A minibinder against a TonB family protein from Desulfovibrio

The surface this binder covers is a mixed one: a greasy strip shared by a helix and the neighbouring strands, edged with charged residues and flanked by a flexible, glycine-rich stretch. It belongs to a TonB family protein from an unclassified Desulfovibrio. The binder is a small helical protein of 79 residues.

Target sequence: GVPGGVVGGVVGGSTDVPATARNMALSKIVNAVERYKNYPKQARRIGAEGLAMLLVSVDAQGRVTVSSLQKSSGQASLDSATRELGEKLAGLDTGVRGAAFSVCVPVEYKLK

Starting binder sequence: SKEEVEEALSKLAEAIKAGDEEKEEKYLKVLEGLSAEEVLKDILAFVEENPELASPKYDVSQLVNIILWSFVEYREKNQ

Predicted complex (target, then binder):
């Protein structure tokens, strides 16, 4: 299992948002990740792969505000691409209102 | 296939609740061809379609989290 000091892909900050609402927001965020993810050409050329995790903050109006790299992919170019992806998520409307929260979403760079 | 993924998620949820690490690995292997984003989307669809998995003692968010991080751990172990 995951050690208690490494929080899984669910909010560590707020308990006021129902789990179903967070799952709805997470679904919208992961769809946006798939749309905005950009596999750097140099990384693809050298066969670099990795799995990063983004921590995505959502305000009480349901909009993505900031994101940060929670878990490195292990490759600097992929981490940079993931941070750029996080910037593109800002302003995304998750449709979930009531309280601010955070979710963790995977971003994986895989060939084939 | 979609059916294979749904079955694997159902069996994985059962294995996690039972603490059966051998079965956990077996069903995580079924998912290994998917990206982590695809796995998360499939988990979310699965829990939405199976509300009985969220018993009064276990909330749906906890199950999603456990399955996702089990997959991440599996992926890193097998890279």
């Amino acid at each position: 299992g995951v050690p208690g000091g490494v929080v899984g892909g669910v909010v560590g900050g707020s308990t006021d948002v129902p789990a179903t609402a967070r799952n709805m927001a997470l679904s919208k965020i992961v769809n946006a990740v798939e749309r905005y993810k950009n596999y750097p050409k140099q990384a693809r050329r050298i066969g670099a792969e990795g799995l990063a995790m983004l921590l995505v903050s959502v305000d009480a109006q349901g909009r993505v505000t900031v994101s940060s790299l929670q878990k490195s992919s292990g490759q600097a170019s992929l981490d940079s691409a993931t941070r750029e992806l996080g910037e593109k998520l800002a302003g995304l409307d998750t449709g979930v209102r009531g309280a601010a929260f955070s979710v963790c979403v995977p971003v994986e760079y895989k060939l084939k | 296939s979609k059916e294979e993924v749904e079955e694997a998620l159902s069996k994985l949820a059962e294995a996690i609740k039972a603490g059966d690490e051998e079965k956990e690995e077996k069903y995580l292997k079924v998912l290994e061809g998917l990206s982590a984003e695809e796995v998360l989307k499939d988990i979310l669809a699965f829990v939405e379609e199976n509300p009985e998995l969220a018993s009064p003692k276990y909330d749906v968010s906890q199950l999603v989290n456990i399955i996702l991080w089990s997959f991440v751990e599996y992926r890193e172990k097998n890279q």

No binding effect described here has been measured; the structures and the outcomes are all computed.

On the target, the greasy strip includes Leu26, Val30, Leu51, Met53 and Pro106, and the charges include Arg22, Glu34, Lys71 and Glu108. The starting binder meets them with its third and fourth helices. Binder Leu40 and Leu44 lie along the target helix, while binder Leu68, Trp69 and Val72 face the strands. Around them, binder Glu37, Lys41, Arg75 and Glu76 form salt bridges. The starting design is the first running best.

1. The first variant puts glutamine in place of Leu44, glutamine in place of Val47 and isoleucine in place of Asp59. Binder Leu44 rests against target Asn23, Leu26 and Ser27; Val47 and Asp59 make only slight contact, with target Asn23 and Ala19. For this variant, the predicted strength of binding shrinks greatly, and the starting design stays the running best. The model gives no reliable placement for the new side chains. A likely factor is polar glutamine replacing greasy leucine beside target Leu26, though the three replacements are not separated.

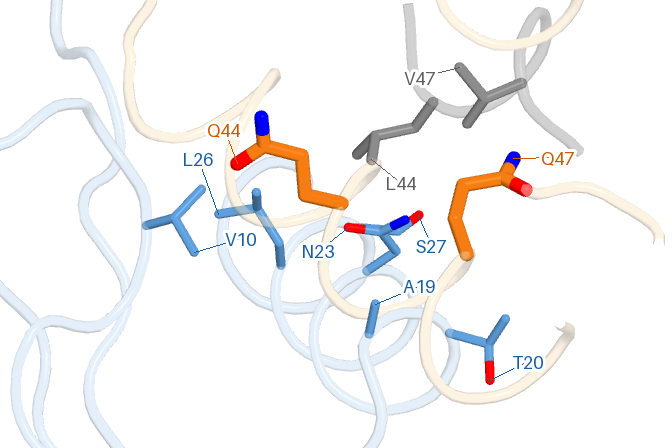
Glutamine in place of binder Leu44 and Val47, laid onto the earlier pose, near target Asn23, Leu26 and Ser27; old side chains gray, new ones orange, target residues blue. These views use one predicted model apiece and draw its polar contacts as dashes; the text goes by what most predictions agree on, which may be fewer bonds.

2. Next come glutamine in place of Glu37 and glutamic acid in place of Gln62. Binder Glu37 touches target Val30, Glu34, Pro106, Val107 and Glu108, forms a salt bridge with target Lys37, and its side chain hydrogen-bonds to the backbone of Glu108, whose negative charge is close by. Gln62 has no lasting contact. Predicted engagement of the target by this variant wanes sharply, so the running best is kept. Gln37 keeps the backbone hydrogen bond but loses the salt bridge and the contacts with Val30 and Glu34. Whether those losses explain the size of the drop is unclear.

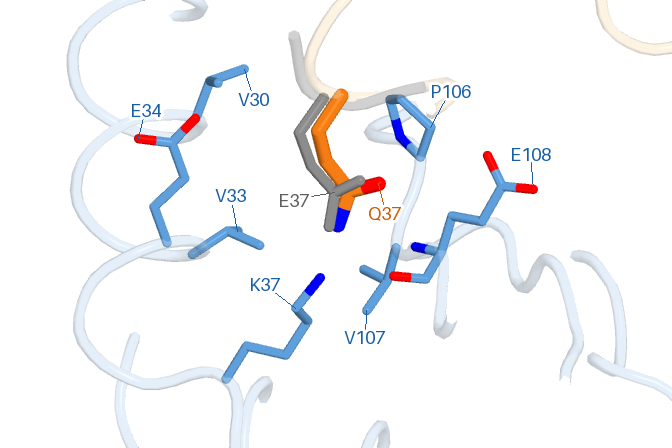
Glutamine in place of binder Glu37, with target Glu34, Lys37, Pro106 and Glu108.

3. This variant has arginine in place of Ser61 and valine in place of Glu76. Binder Ser61 sits against target Ala19, and binder Glu76 pairs with target Lys71 in a salt bridge. The double substitution greatly reduces computed affinity for the target, and the starting design remains in place. Neither new side chain can be placed with confidence. Valine cannot pair with Lys71, and arginine brings bulk and positive charge close to target Arg22; either could contribute.

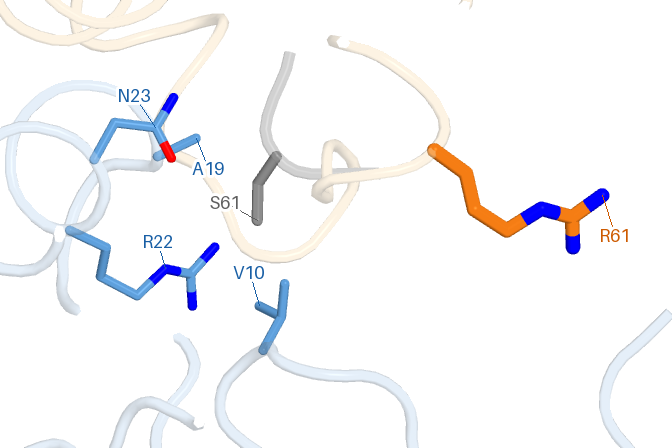
Arginine in place of binder Ser61, laid onto the earlier pose, near target Ala19, Arg22 and Asn23.

4. Three replacements follow: tyrosine in place of Ser35, serine in place of Leu44 and glycine in place of Ser61. Binder Ser35 just reaches target Glu108, Leu44 covers target Asn23, Leu26 and Ser27, and Ser61 meets target Ala19. Set against the running best, the variant is predicted to be far inferior in binding and is not carried forward. Its interface is not resolved reliably. Serine is smaller and more polar than leucine, so a weaker greasy contact at position 44 is a plausible part of the loss.

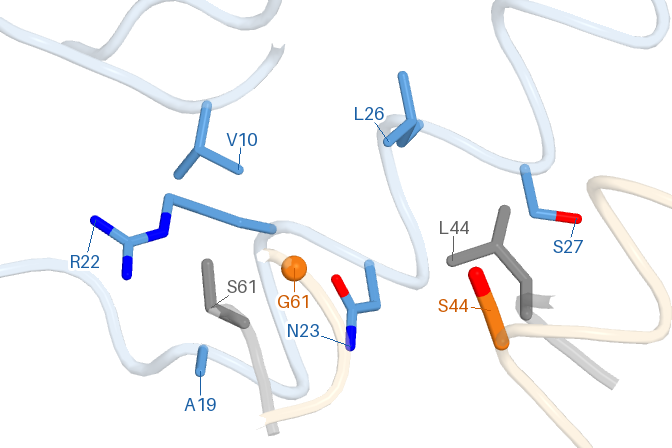
Serine in place of binder Leu44 and glycine in place of Ser61, laid onto the earlier pose, near target Ala19, Asn23 and Leu26.

5. Here isoleucine stands in place of Gly33 and asparagine in place of Glu37. Binder Gly33 grazes target Lys110; Glu37 has the broad set of contacts described above, including the salt bridge with target Lys37. If these replacements are applied to the binder, binding is predicted to go down steeply, and the running best does not change. No dependable pose emerges, so the contacts cannot say which replacement matters more.

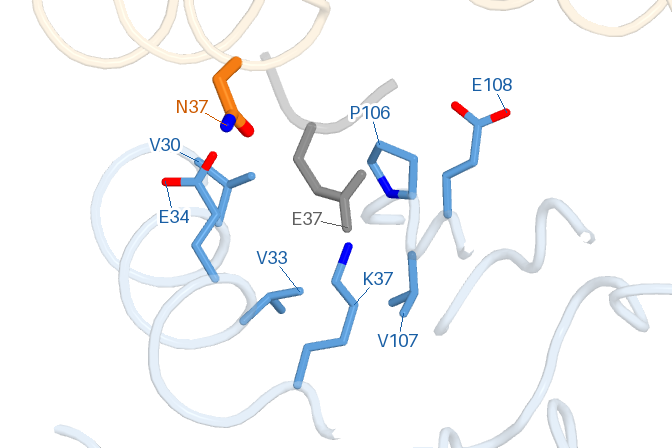
Asparagine in place of binder Glu37, laid onto the earlier pose, near target Glu34, Lys37 and Glu108.

6. The sixth variant carries lysine in place of Leu34, valine in place of Trp69 and tryptophan in place of Val72. Binder Leu34 lightly touches target Glu108 and Lys110, Trp69 lies on target Gly8 and Met53, and Val72 fits against target Leu51, Met53 and Lys71. With these changes, the binder is predicted to bind the target much less readily, and the starting design is retained. The new arrangement is too uncertain to read. Valine offers less surface than tryptophan, while tryptophan needs more room than valine, so a size mismatch at both positions is a reasonable inference.

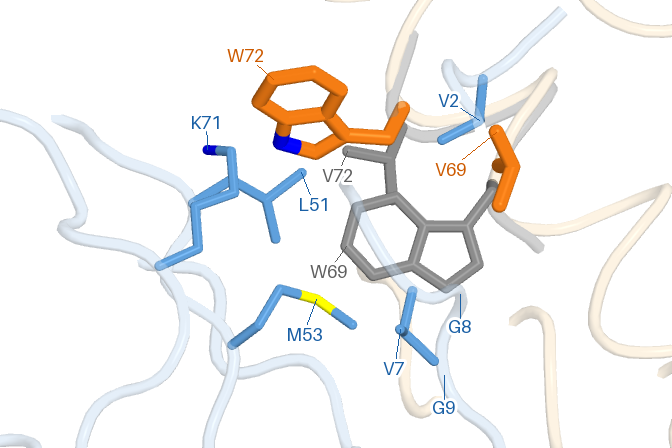
Valine in place of binder Trp69 and tryptophan in place of Val72, laid onto the earlier pose, near target Leu51, Met53 and Lys71.

7. Lysine in place of Glu25 is combined with threonine in place of Glu37. Binder Glu25 has no lasting contact with the target; Glu37 is the residue already seen beside target Glu34, Lys37 and Glu108. For this variant, the predicted strength of binding grows greatly, and it becomes the running best. Thr37 keeps contact only with target Glu34, while the unchanged binder Asp59 gains a salt bridge with target Arg22. Threonine removes a negative charge from near Glu34 and Glu108, which may help. Glutamine and asparagine remove it too, however, so charge alone is not the answer, and Lys25 may contribute.

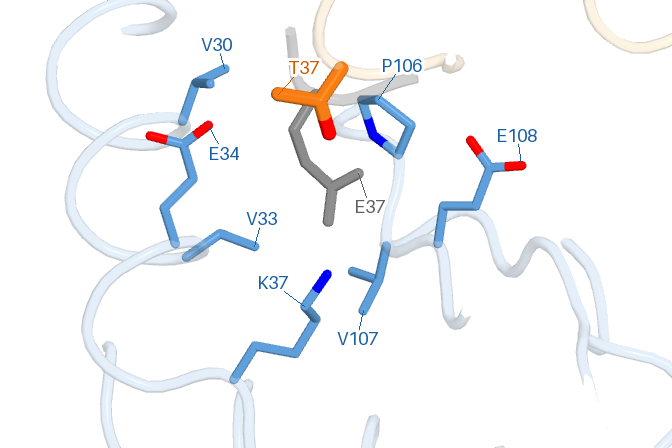
Threonine in place of binder Glu37, with target Val30, Glu34, Lys37 and Glu108.

8. Built on that design, this variant has arginine in place of Ser10, methionine in place of Leu68 and isoleucine in place of Val72. Binder Ser10 is away from the interface, Leu68 sits on target Met53 and Pro106, and Val72 on target Leu51, Met53 and Lys71. Predicted engagement of the target wanes severely, and the running best stands. The binder shifts in the model: Met68 only brushes target Val7, Ile72 keeps Leu51 alone, and Trp69 loses Gln70 and Cys104. All three new contacts patterns fit a poorer match to the strands, but the cause is not isolated.

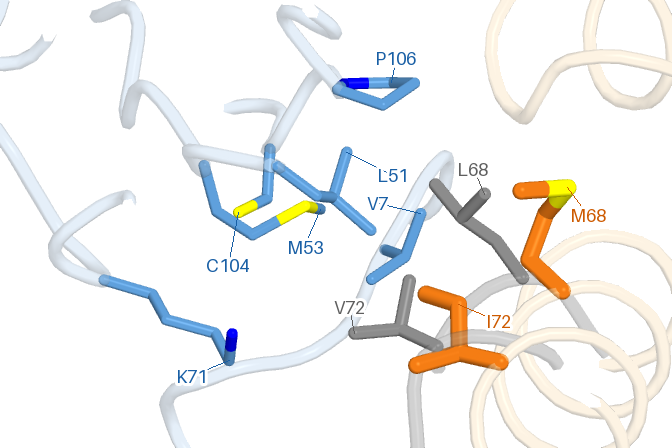
Isoleucine in place of binder Val72 and methionine in place of Leu68, with target Leu51, Met53, Lys71 and Pro106.

9. Serine replaces both Lys41 and Leu44, and glycine replaces Val72. Binder Lys41 touches target Val30 and forms a salt bridge with target Glu34; Leu44 and Val72 hold their usual greasy contacts on the helix and the strands. The triple substitution is predicted to reduce affinity for the target drastically, leaving the running best as it was. The modelled pose is not trustworthy. The replacements together remove one charge and two greasy side chains, a likely reason for the fall.

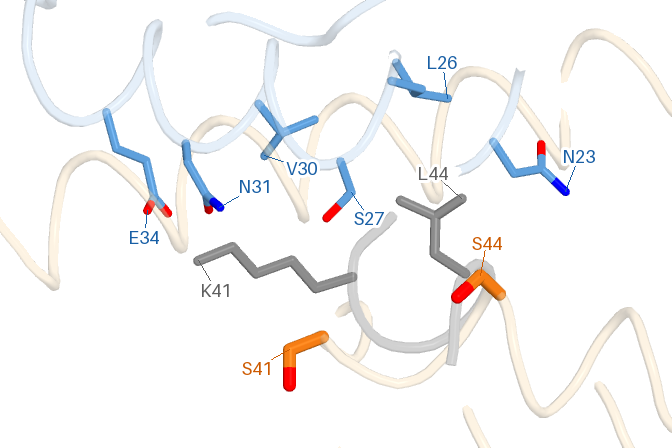
Serine in place of binder Leu44 and Lys41, laid onto the earlier pose, near target Leu26, Val30 and Glu34.

10. Tyrosine is placed at two positions, in place of Trp69 and of Glu73. Binder Trp69 now spans target Gly8, Met53, Gln70, Lys71 and Cys104, and Glu73 skims target Val2 and Pro3. Compared with the running best, this variant is predicted to bind far less well, and it is set aside. The model does not settle on an interface. Tyrosine is aromatic but smaller and more polar than tryptophan, so it may cover this patch less fully; the change at Glu73 could also matter.

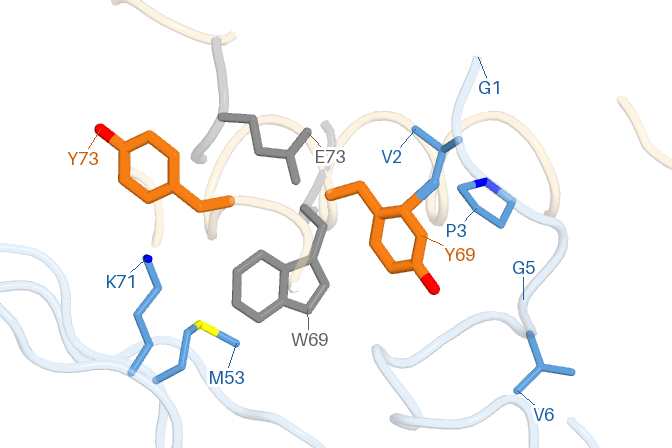
Tyrosine in place of binder Trp69 and Glu73, with target Val2, Pro3, Met53 and Lys71.

11. Lysine in place of Glu24 joins glutamic acid in place of Ser61. Binder Glu24 does not reach the target, whereas Ser61 contacts target Ala19 and Arg22 and hydrogen-bonds to Arg22. If both are applied, binding is predicted to drop heavily, and the running best holds. Glu61 does form a salt bridge with Arg22 and touches target Val10, but it gives up Ala19. These contacts do not explain so large a loss.

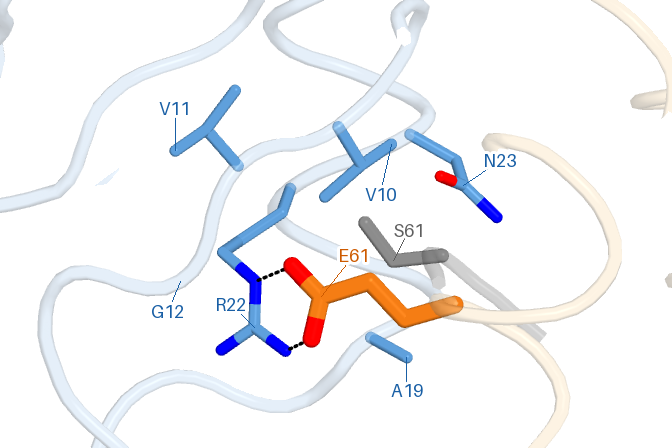
Glutamic acid in place of binder Ser61, with target Val10, Ala19 and Arg22.

12. This variant combines methionine in place of Lys41, phenylalanine in place of Leu44 and aspartic acid in place of Val64. Binder Lys41 pairs with target Glu34, Leu44 covers target Asn23, Leu26 and Ser27, and Val64 lies at the fringe of Asn23 and Leu26. The binder is now predicted to hold the target much less readily, and the previous design is kept. Phe44 gains target Arg22 and Val103, and Met41 moves to Leu26 and Ser27, but the whole pose shifts and Asp59 loses Ala19. Phenylalanine's extra bulk may disturb the fit, though the other two replacements could do so as well.

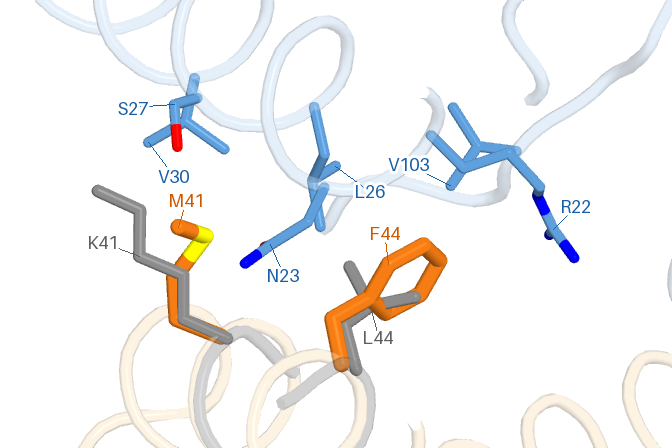
Phenylalanine in place of binder Leu44 and methionine in place of Lys41, the old binder laid onto the new pose, with target Asn23, Leu26, Val30 and Val103.

13. Threonine in place of Val60, alanine in place of Ser61 and glutamine in place of Asn65 are tried together. Binder Val60 skirts target Ala19 and Asn23, Ser61 contacts Ala19 and hydrogen-bonds to Arg22, and Asn65 rests on target Val11. For this variant, the predicted strength of binding grows clearly, and it becomes the new running best. Thr60 hydrogen-bonds to Asn23, Ala61 keeps Ala19 and Arg22 without the hydrogen bond, and the Gln65 side chain bonds to the backbone of target Cys104. The longer, polar glutamine plausibly helps, but the three are not separated. Lys41 loses its salt bridge with Glu34.

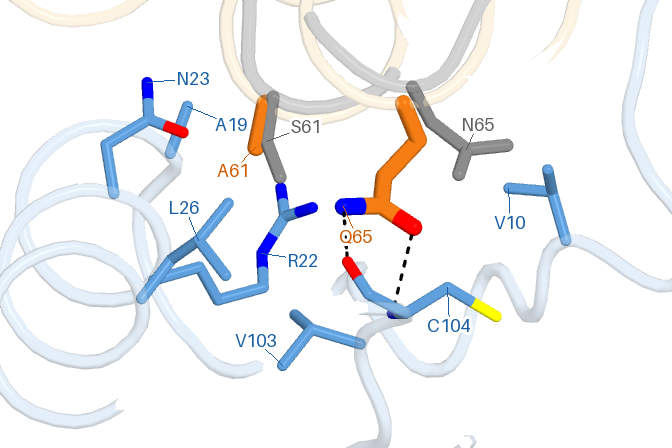
Glutamine in place of binder Asn65 and alanine in place of Ser61, with target Ala19, Arg22, Val103 and Cys104.

14. On this background come asparagine in place of Lys41, histidine in place of Val64 and tryptophan in place of Arg75. Binder Lys41 now has only marginal contact with target Val30 and Asn31, Val64 is marginal too, and Arg75 forms a salt bridge with target Glu108. Predicted engagement of the target wanes markedly, and the running best is retained. The new side chains have no secure placement. Tryptophan cannot replace the charge pairing with Glu108, which may account for part of the loss.

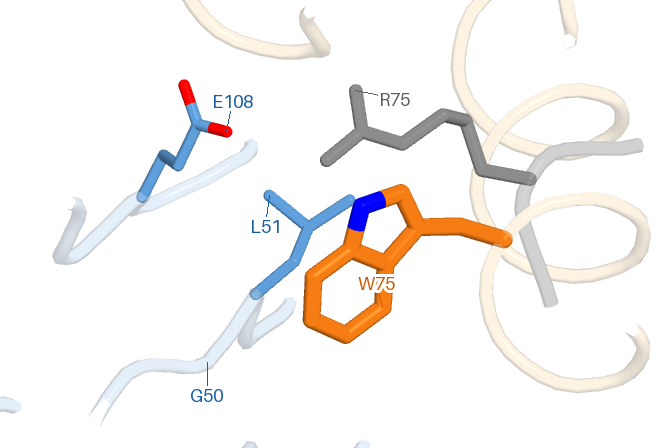
Tryptophan in place of binder Arg75, with target Gly50, Leu51 and Glu108.

15. Methionine in place of Leu40 is paired with alanine in place of Leu44. Binder Leu40 packs among target Leu26, Val30 and Pro106, and Leu44 against Asn23, Leu26 and Ser27. The double substitution is predicted to cut affinity for the target severely, so the running best does not move. Met40 keeps all three of its neighbours, while Ala44 has no steady contact and Thr60 loses its hydrogen bond to Asn23. The shortened side chain at position 44 is the likelier cause.

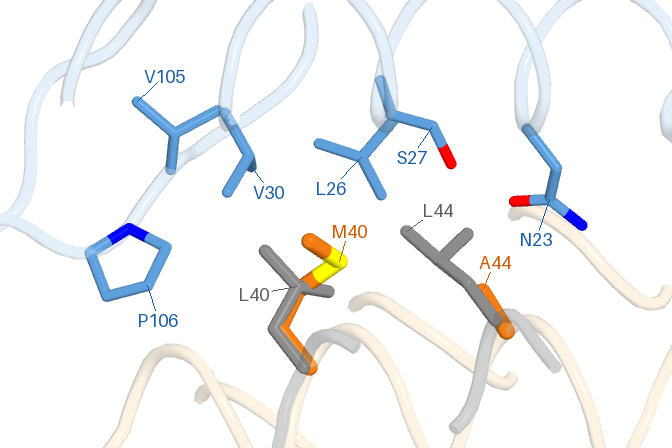
Methionine in place of binder Leu40 and alanine in place of Leu44, with target Asn23, Leu26, Val30 and Pro106.

16. The last variant has valine in place of Ile16, lysine in place of Glu21 and glutamic acid in place of Gln62. Binder Ile16 and Glu21 do not touch the target, and Gln62 only grazes target Arg22. Set against the running best, its predicted binding is practically indistinguishable, and the running best is kept. Glu62 still makes only slight contact, with Arg22 and Gly4, consistent with positions that carry little of the interface.

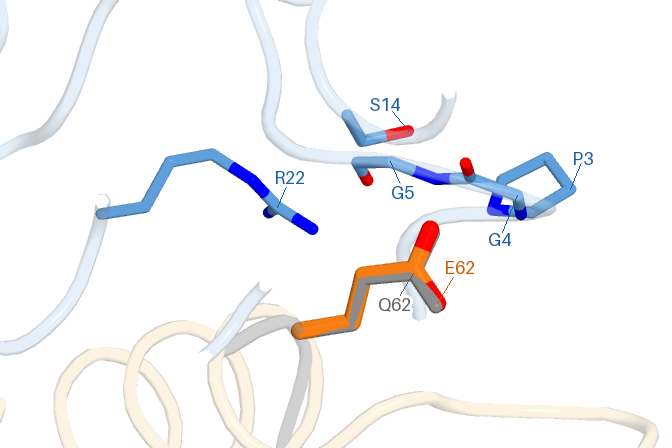
Glutamic acid in place of binder Gln62, with target Pro3, Gly4 and Arg22.

The overall best is therefore the variant from the thirteenth trial, which also carries Lys25 and Thr37 from the seventh. It is predicted to bind far better than the starting design.

Final binder sequence: SKEEVEEALSKLAEAIKAGDEEKEKKYLKVLEGLSATEVLKDILAFVEENPELASPKYDTAQLVQIILWSFVEYREKNQ

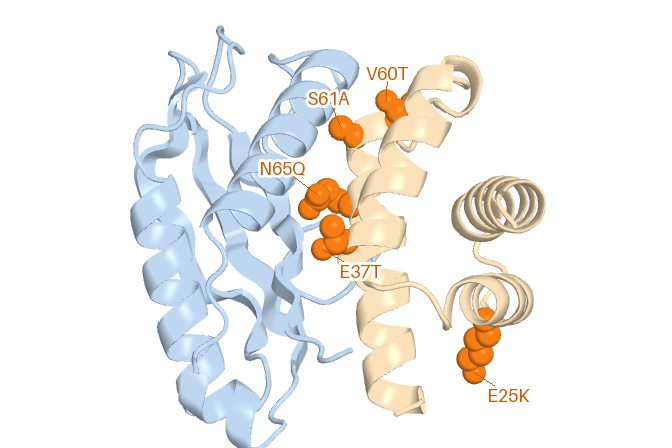
The whole final complex, target pale blue and binder pale orange, with the side chains that differ from the start as orange spheres.

What this target wants, according to the predictions, is a greasy core with well-placed polar partners around it. At binder position 44 they favor leucine against target Asn23, Leu26 and Ser27: glutamine, serine, phenylalanine and alanine all accompany large losses, though never alone. Leu40 and Leu68 support the same core. Facing the strands, Trp69 and Val72 are favored over every alternative tried, smaller or larger, again always in combination.

Around the core, the predictions favor Arg75 opposite target Glu108 and Glu76 opposite target Lys71. Position 37 favors threonine over glutamic acid, glutamine or asparagine, with some doubt because Lys25 arrives with it. Position 61 favors a small residue: alanine sits in the best design, while arginine and glutamic acid accompany losses, as does glycine beside a change at Leu44. Thr60 and Gln65 add hydrogen bonds to target Asn23 and the backbone of Cys104, but their separate worth is unknown. The changes to avoid are polar or shortened side chains in the greasy core, poorly fitting bulk beside it, and the loss of charges that pair with the target.